Side-chain edits in a minibinder against a Nostoc oxidoreductase

The target is a molybdopterin-binding oxidoreductase from Nostoc, or possibly one domain of it. The site is built mostly from loops, and the binder is a miniprotein of 92 residues.

Target sequence: MNEFDQSLEDQSMNYVGMIAKFPLGVHDLKSFITPENHLFVLCHLGIPDIDIEQWRLKISGLVEQSLELSYQNLLSLEYRELTIFHQCSGNPLEPKVPTRTISNVTWGGVSLREILNQLQVKPEARYVWFAGTDRGAYEGVSSDSYIKDIPIAKALDNDVLLAYKLNGEFLSAERGFPLRLVVPGYYGTNFVKWLSHIYVTDRRSPGPFTTTFYNDRVGGDDATLKPVWEVAPESVIVHPSQNELLYLQPQTFSGWAWASKGIQSVDVSTDGGITWQAVEVEARLQYAWQRFTFQWTPPTPGQYSLMSRATDYDGAIQPIQQERNAVYIVAVTVKETTVKESKPFTVAE

Starting binder: MDLYDLDDLNEEKLKKLREFVDKQDLSDEQKEEIYEVIDDFADHLDKRDKGKFDYRPFNPGNSEFGYVNKLYDIIVYDYGVDKDEFFDALFG

Predicted structure:
Amino acid sequence: MNEFDQSLEDQSMNYVGMIAKFPLGVHDLKSFITPENHLFVLCHLGIPDIDIEQWRLKISGLVEQSLELSYQNLLSLEYRELTIFHQCSGNPLEPKVPTRTISNVTWGGVSLREILNQLQVKPEARYVWFAGTDRGAYEGVSSDSYIKDIPIAKALDNDVLLAYKLNGEFLSAERGFPLRLVVPGYYGTNFVKWLSHIYVTDRRSPGPFTTTFYNDRVGGDDATLKPVWEVAPESVIVHPSQNELLYLQPQTFSGWAWASKGIQSVDVSTDGGITWQAVEVEARLQYAWQRFTFQWTPPTPGQYSLMSRATDYDGAIQPIQQERNAVYIVAVTVKETTVKESKPFTVAE
Amino acid sequence: MDLYDLDDLNEEKLKKLREFVDKQDLSDEQKEEIYEVIDDFADHLDKRDKGKFDYRPFNPGNSEFGYVNKLYDIIVYDYGVDKDEFFDALFG
Repeated sequence: MNEFDQSLEDQSMNYVGMIAKFPLGVHDLKSFITPENHLFVLCHLGIPDIDIEQWRLKISGLVEQSLELSYQNLLSLEYRELTIFHQCSGNPLEPKVPTRTISNVTWGGVSLREILNQLQVKPEARYVWFAGTDRGAYEGVSSDSYIKDIPIAKALDNDVLLAYKLNGEFLSAERGFPLRLVVPGYYGTNFVKWLSHIYVTDRRSPGPFTTTFYNDRVGGDDATLKPVWEVAPESVIVHPSQNELLYLQPQTFSGWAWASKGIQSVDVSTDGGITWQAVEVEARLQYAWQRFTFQWTPPTPGQYSLMSRATDYDGAIQPIQQERNAVYIVAVTVKETTVKESKPFTVAE
Repeated sequence: MDLYDLDDLNEEKLKKLREFVDKQDLSDEQKEEIYEVIDDFADHLDKRDKGKFDYRPFNPGNSEFGYVNKLYDIIVYDYGVDKDEFFDALFG
């Protein structure tokens, strides 16, 4: 730990403090692959200035053999691509605030499992820590490094990547150049940017991003903290938009649904959750989000409350309220179609 | 206008945002809703600067990123104020 901490304390920074790029509105989430200009950015501890010639990935701990890789070493390993949904858990989840920090992108890089298998993980291992080179203060709490952890069983999953490409392009500095952890089905706080150290251990990371931040409390005063890992089922309606004016004619709803376990079904309500109809949901590809569609003809002019509710393959149902994945209600107004009072006639009246 | 430094947010910038909101064609009720969020955000920034904020249990609405998203959703998404003007008022 001391050698690890000292190495990180020497890192120079391009930007200090919390840096963000705010997401666009939900209605802009139209394509299956989210374009880079629609992607949010959250850099908790600034953006480090990486000298790629000096950068190394160091892997150690409860392994029989430690490893150190240069960027060129990583680029020489077998390349894999994976399309996954990517959701930030830090999105404001108060009522009537949609989840906008959601995207679906293709990551490219190398298999973490292949590397760990080569190093022969010891049987005592329970967790893997991932450390970025960024340092600074987040919400008044200082850190010498951004460190997250995941269970060893997840780290050995076939789909965890050490990624250096996003949508076919090498990572930009604010997105984690040179290397970013990608943990499919987990919340994005776990996708450690500017990755420099992987540490296999028998315990959870003690740092603030696993102890102070990103934990759910379970139970009252004797609460056991539950880490923010697997993404619960969630959905958003992309069309129609919030407060959109509609006319009395057939409408097509569309949106996205996602979960760590994949989405089995989506229900839609047009009456604020009183009645629900199952709708068509596209099959899951890898860990991607799934499109749903629903055709609706409003029965009368007036105000309507539109809702979507996702159910995952374990049977977990998106809650109506009070949770980070709660249903977002889209309000629309339906007006009578303006009728033109004259039309060309082909027959004398 | 892509990357914003949230550590630069302070009471003076929130006052500028309040003045911007005052000038918008919004009802008194709409403006009062926004002022309440601005006041909560100001209190959050004060606690951040004093190092006295406890983020347990996790509540995404209790971060600078969370407050800016909430203001964006209300001012821009719900009430139709221009997004570039909003970000200029807050971060400019």

The binder's opening loop runs along the target from Gly17 to Phe22, its third helix lies against the target's Phe22 and Arg100, and its second helix and the following loop meet the target's Glu139. All structures and outcomes here are computed, so they are plausible but unmeasured. Each mutant is compared with its parent, the best design so far.

We begin with Arg48Leu. Arg48, in the binder's second helix, rests against the target's Glu139. Is the predicted effect on affinity positive, negative, or null? Positive. Leu48 still touches Glu139, and the binder's Ser63 now does too. The arginine made no salt bridge despite its opposite charge, so a compact nonpolar side chain may simply fit this spot better. This mutant becomes the parent.

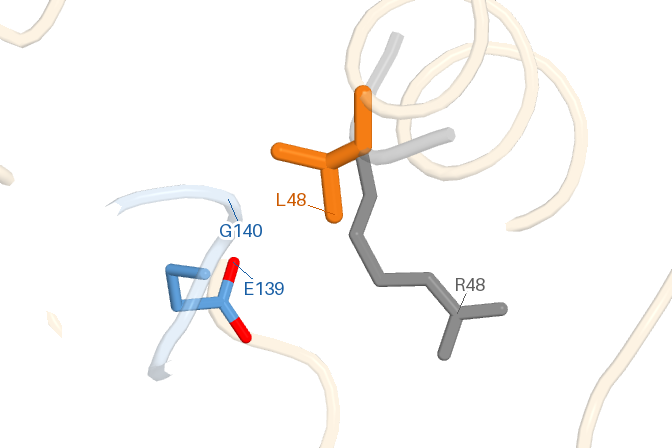
Arg48Leu, with the old side chain in gray, the new one in orange, and the target's Glu139 and Gly140 in blue. These views use one predicted model apiece and draw its polar contacts as dashes; the discussion ignores those that don't recur across predictions.

Now take Tyr4Ile with Val68Glu. Tyr4, in the opening loop, shares a backbone hydrogen bond with the target's Ala20, and both it and Val68 of the third helix touch the target's Phe22. Does the pair bring about stronger predicted binding than the parent's? No, modelled binding weakens greatly, and the parent stays. The binder cannot be placed reliably, so there are no new contacts to read. A carboxylate beside a nonpolar ring is a plausible culprit, but either edit could be responsible.

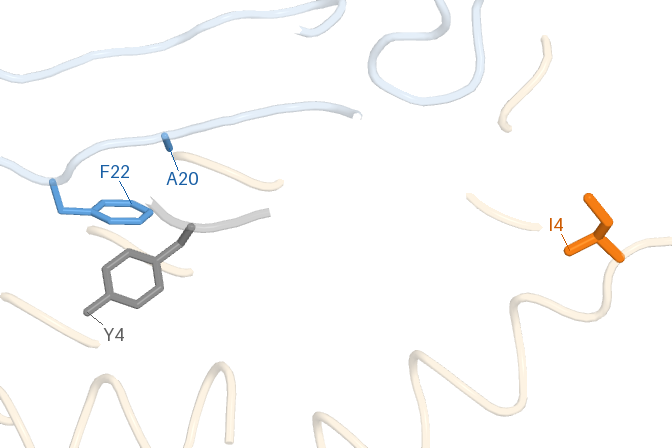
Tyr4Ile near the target's Ala20 and Phe22, with the mutant laid onto the parent's pose.

Glu64Thr and Tyr72Gln both fall in the third helix. Glu64 touches the target's Met18 and makes a backbone hydrogen bond to its Glu139, bringing like charges close, while Tyr72 lies against the target's Phe22 and Arg100. Which word suits this mutant's predicted binding, stronger or weaker? Stronger. Thr64 keeps the backbone bond and adds a side-chain hydrogen bond to Glu139, and Gln72 hydrogen-bonds to Arg100 and the backbone of the target's Pro23. Relief of repulsion and better polar pairing probably help, though we cannot divide the credit. Both edits carry forward.

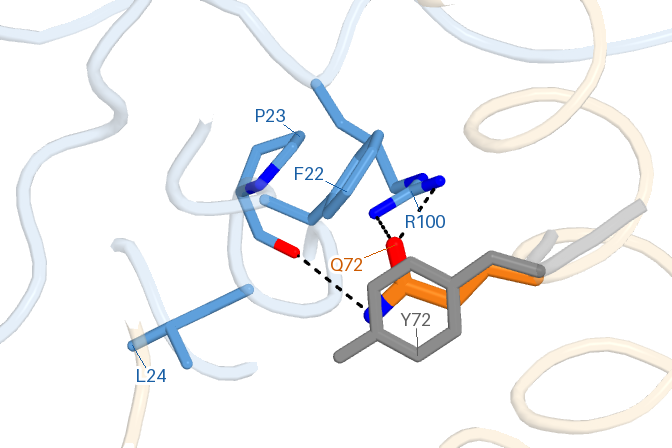
Tyr72Gln among the target's Phe22, Pro23, Leu24 and Arg100.

Further along that helix comes Tyr77Arg. The tyrosine nestles against the target's Leu24, Gly25, His27 and Arg100, and hydrogen-bonds to the Gly25 backbone. Is this mutant expected to enhance binding? No, it sharply reduces predicted binding, and is dropped. Arg77 keeps His27 and hydrogen-bonds to the target's Tyr328, but gives up the tyrosine's other partners. The binder's Asn69 also loses its backbone bond to Arg100. The ring seems to fill a niche that a flexible, positive side chain cannot, especially beside another arginine.

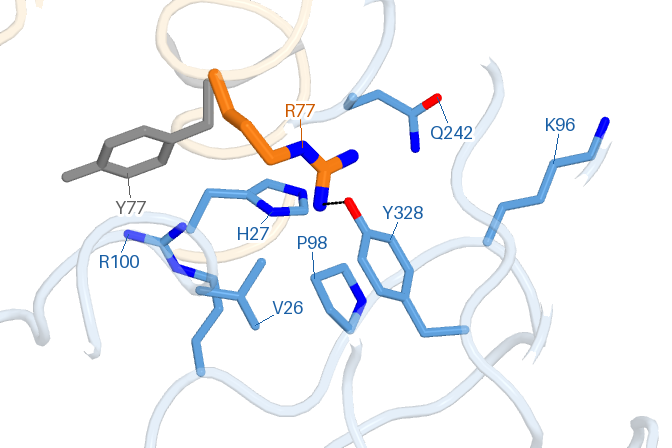
Tyr77Arg with the target's His27, Arg100, Gln242 and Tyr328.

Back in the opening loop, Tyr4Phe removes the hydroxyl from the residue that meets the target's Ala20 and Phe22. Is the binder predicted to bind better with it? No, about the same. Phe4 preserves both the backbone bond and the ring contact, suggesting that the hydroxyl adds little. The parent keeps tyrosine.

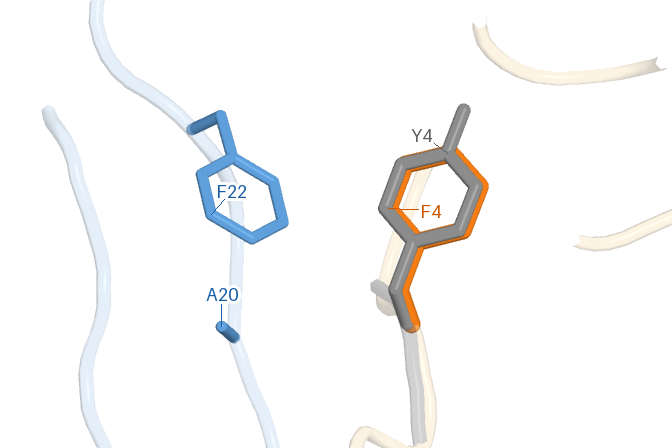
Tyr4Phe beside the target's Ala20 and Phe22.

Consider Leu3Lys with Thr64Pro. Leu3, in the same loop, touches the target's Ile19 and Glu174, and Thr64 hydrogen-bonds to the target's Glu139. Is the computed effect on affinity positive, negative, or null? Negative, so neither edit is kept. Lys3 forms a salt bridge with Glu174 and touches the target's Tyr15, Ile19 and Lys21. Pro64 meets the target's Met18, but the bonds to Glu139 vanish, as does the contact from the binder's Ser63. Proline has neither a backbone NH nor a hydroxyl to donate, and that loss may outweigh whatever the lysine offers.

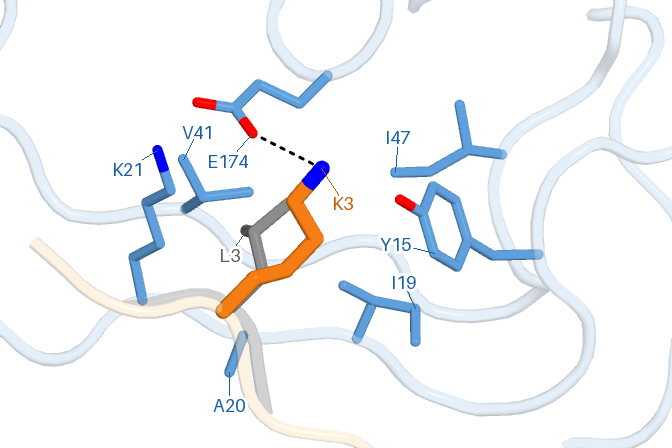
Leu3Lys among the target's Tyr15, Ile19, Lys21 and Glu174.

Next are Asn62Arg and Lys83Leu. Asn62, in the loop before the third helix, has no lasting partner on the target, and Lys83, in the fourth helix, only grazes the target's Leu24. Do these edits bring about stronger modelled binding? No; it matches that of the parent, which stays. Arg62 gains a salt bridge with the target's Glu94, while Leu83 remains at the fringe. A charge pair at the rim may barely repay the cost of displacing water.

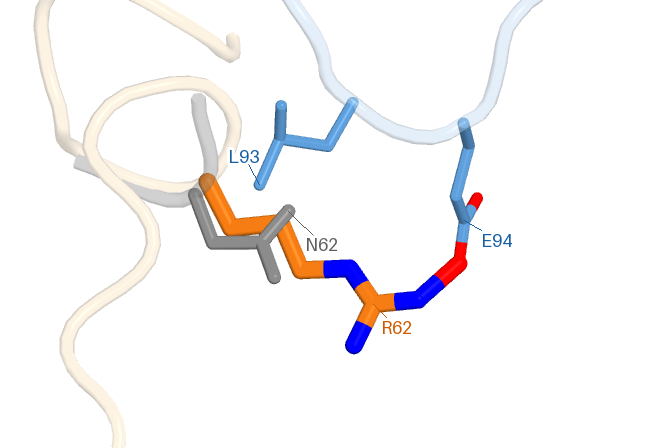
Asn62Arg near the target's Leu93 and Glu94.

Asp2Glu lengthens an acidic side chain that sits against the target's Lys21 at the start of the binder. Would you call the predicted binding stronger or weaker? Neither; about equal. Glu2 only brushes the target's Ala20 and Lys21, so this contact probably matters little. Asp2 stays.

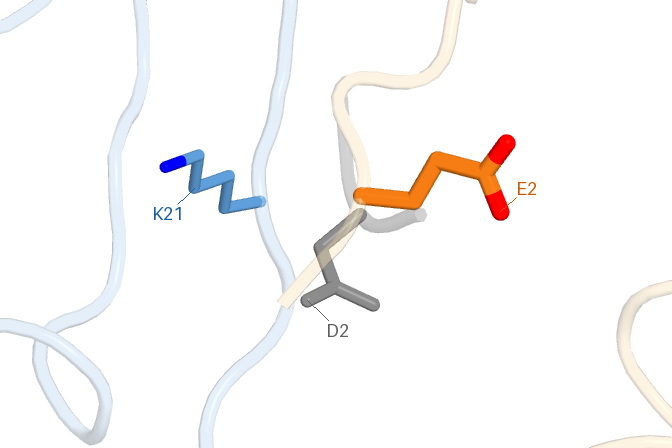
Asp2Glu beside the target's Lys21.

With Asp73Tyr we return to the third helix, where the aspartate touches the target's Val97 and Pro98 and forms a salt bridge with its Arg100. Does this mutant enhance binding? No, predicted binding is essentially unaltered. Tyr73 touches the same residues without the salt bridge, and new contacts appear elsewhere, including the binder's Pro60 with the target's Tyr214. Added packing may offset the lost charge pair. The parent is unchanged.

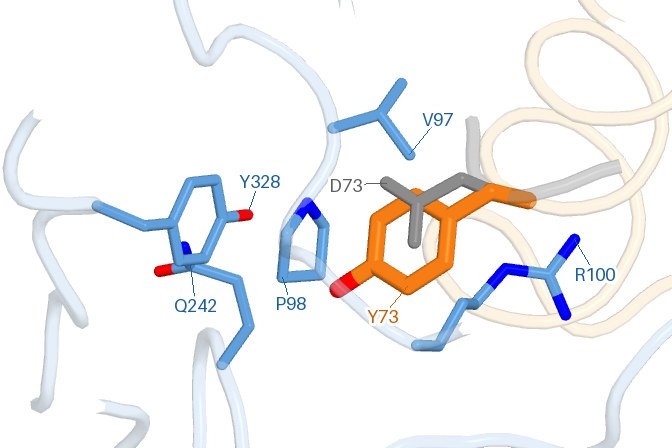
Asp73Tyr with the target's Val97, Pro98 and Arg100.

Phe53Leu lies in the loop after the second helix, where the phenylalanine makes no consistent contact with the target. Should we expect the binder to bind better with it? Yes, the prediction is better. Leu53 reaches the target's Glu139, perhaps because a smaller side chain can settle where the rigid ring could not. This edit joins the parent.

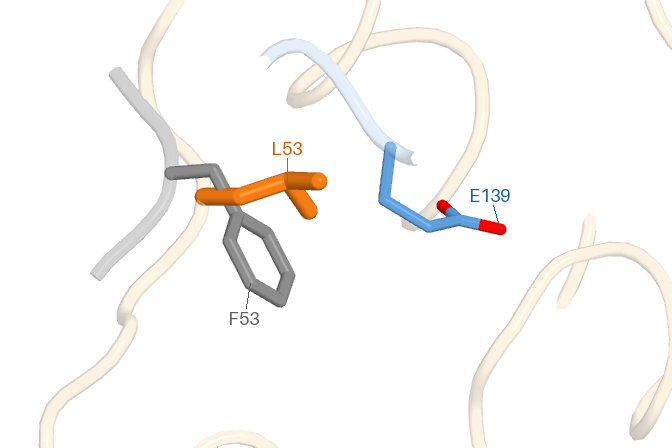
Phe53Leu and the target's Glu139.

Now pair Asp7Tyr with Phe65Ile. Asp7, in the opening loop, touches the target's Gly17, and Phe65, in the third helix, sits among the target's Ala20, Phe22, Leu42 and Thr101. Is the effect on predicted affinity positive, negative, or null? Negative, and both are set aside. Tyr7 adds contact with the target's Met18 and a hydrogen bond to its Ala137 backbone. Ile65 no longer reaches Thr101, and the binder's Asn69 and Lys70 lose the target's Pro23 and Pro92, respectively. The helix may sit differently, or the loop may accommodate tyrosine poorly; this pair cannot tell us which.

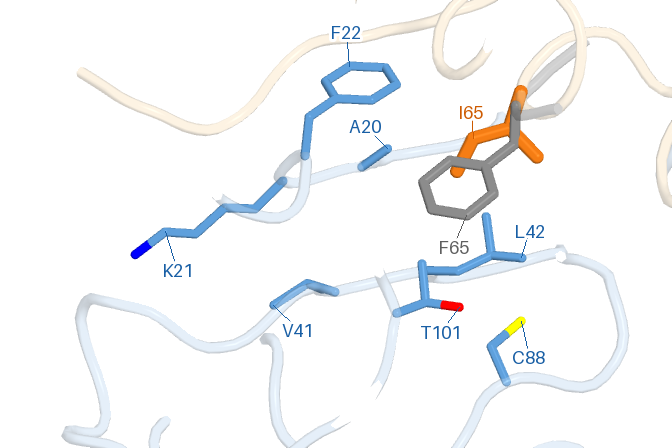
Phe65Ile among the target's Ala20, Phe22, Leu42 and Thr101.

Phe65Val, on its own, puts a still smaller side chain in place of the ring amid the target's Ala20, Phe22, Leu42 and Thr101. Does it bring about stronger binding? No; computed binding matches the parent's, and Phe65 is retained. Val65 touches the target's Phe22, Phe40 and Leu42, so the ring appears dispensable. The same contacts with Pro23 and Pro92 disappear here, which makes them a poor explanation for the previous result. Suspicion shifts to Asp7Tyr or to isoleucine's particular shape.

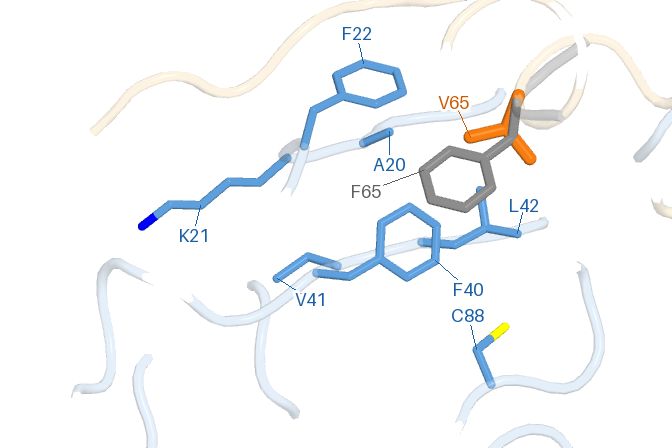
Phe65Val among the target's Ala20, Phe22, Phe40 and Leu42.

Take Leu48Lys with Phe58Gly. Both old residues touch the target's Glu139, and Phe58, in the loop after the second helix, also meets the target's Phe213. Is predicted binding stronger or weaker? Weaker, so the parent stands. Lys48 touches the target's Met18 and Glu139 but, like arginine, forms no salt bridge. Gly58 merely skims the target's Asn215, Arg217 and Leu225, while the binder's Tyr55 loses its hydrogen bond to Glu139 and Ser63 its contact. Glycine may loosen the loop, and lysine may undo the leucine's benefit, but their effects are not separated.

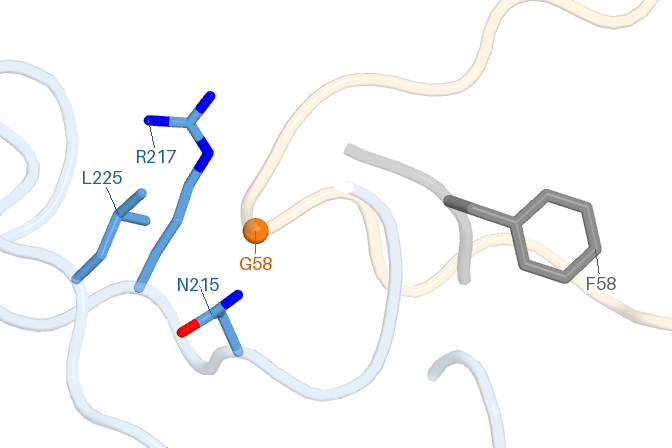
Phe58Gly near the target's Asn215, Arg217 and Leu225, with the parent laid onto the mutant's pose.

The best design overall carries Arg48Leu, Phe53Leu, Glu64Thr and Tyr72Gln, and is predicted to bind far better than the starting binder.

Final binder: MDLYDLDDLNEEKLKKLREFVDKQDLSDEQKEEIYEVIDDFADHLDKLDKGKLDYRPFNPGNSTFGYVNKLQDIIVYDYGVDKDEFFDALFG

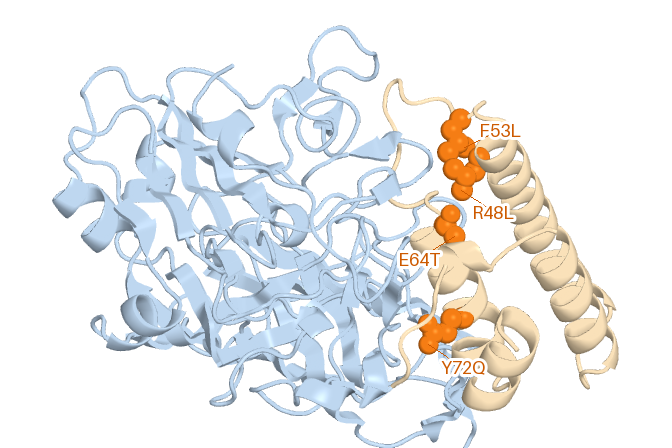
The whole final complex, with the target in pale blue, the binder in pale orange, and side chains that differ from the start as orange spheres.

What, then, does this target want? Around its Glu139, the predictions favor leucines at binder positions 48 and 53. They also favor the combination of threonine at 64, hydrogen-bonding to that glutamate, and glutamine at 72, bonding to the target's Pro23 and Arg100. The target's Phe22 is surrounded by aromatic or nonpolar side chains from binder positions 4, 6, 65, 68, 87 and 91, with phenylalanine tolerated at 4 and valine at 65. The binder's Tyr77 has the clearest case for being kept.

The predictions argue against arginine at binder positions 48 and 77. Less certainly, because the edits came in pairs, they warn against a charge at 68, proline at 64 and glycine at 58. Salt bridges alone are a poor guide here, since mutants that gain one at binder position 62 or lose one at 73 show about the same predicted binding as their parent.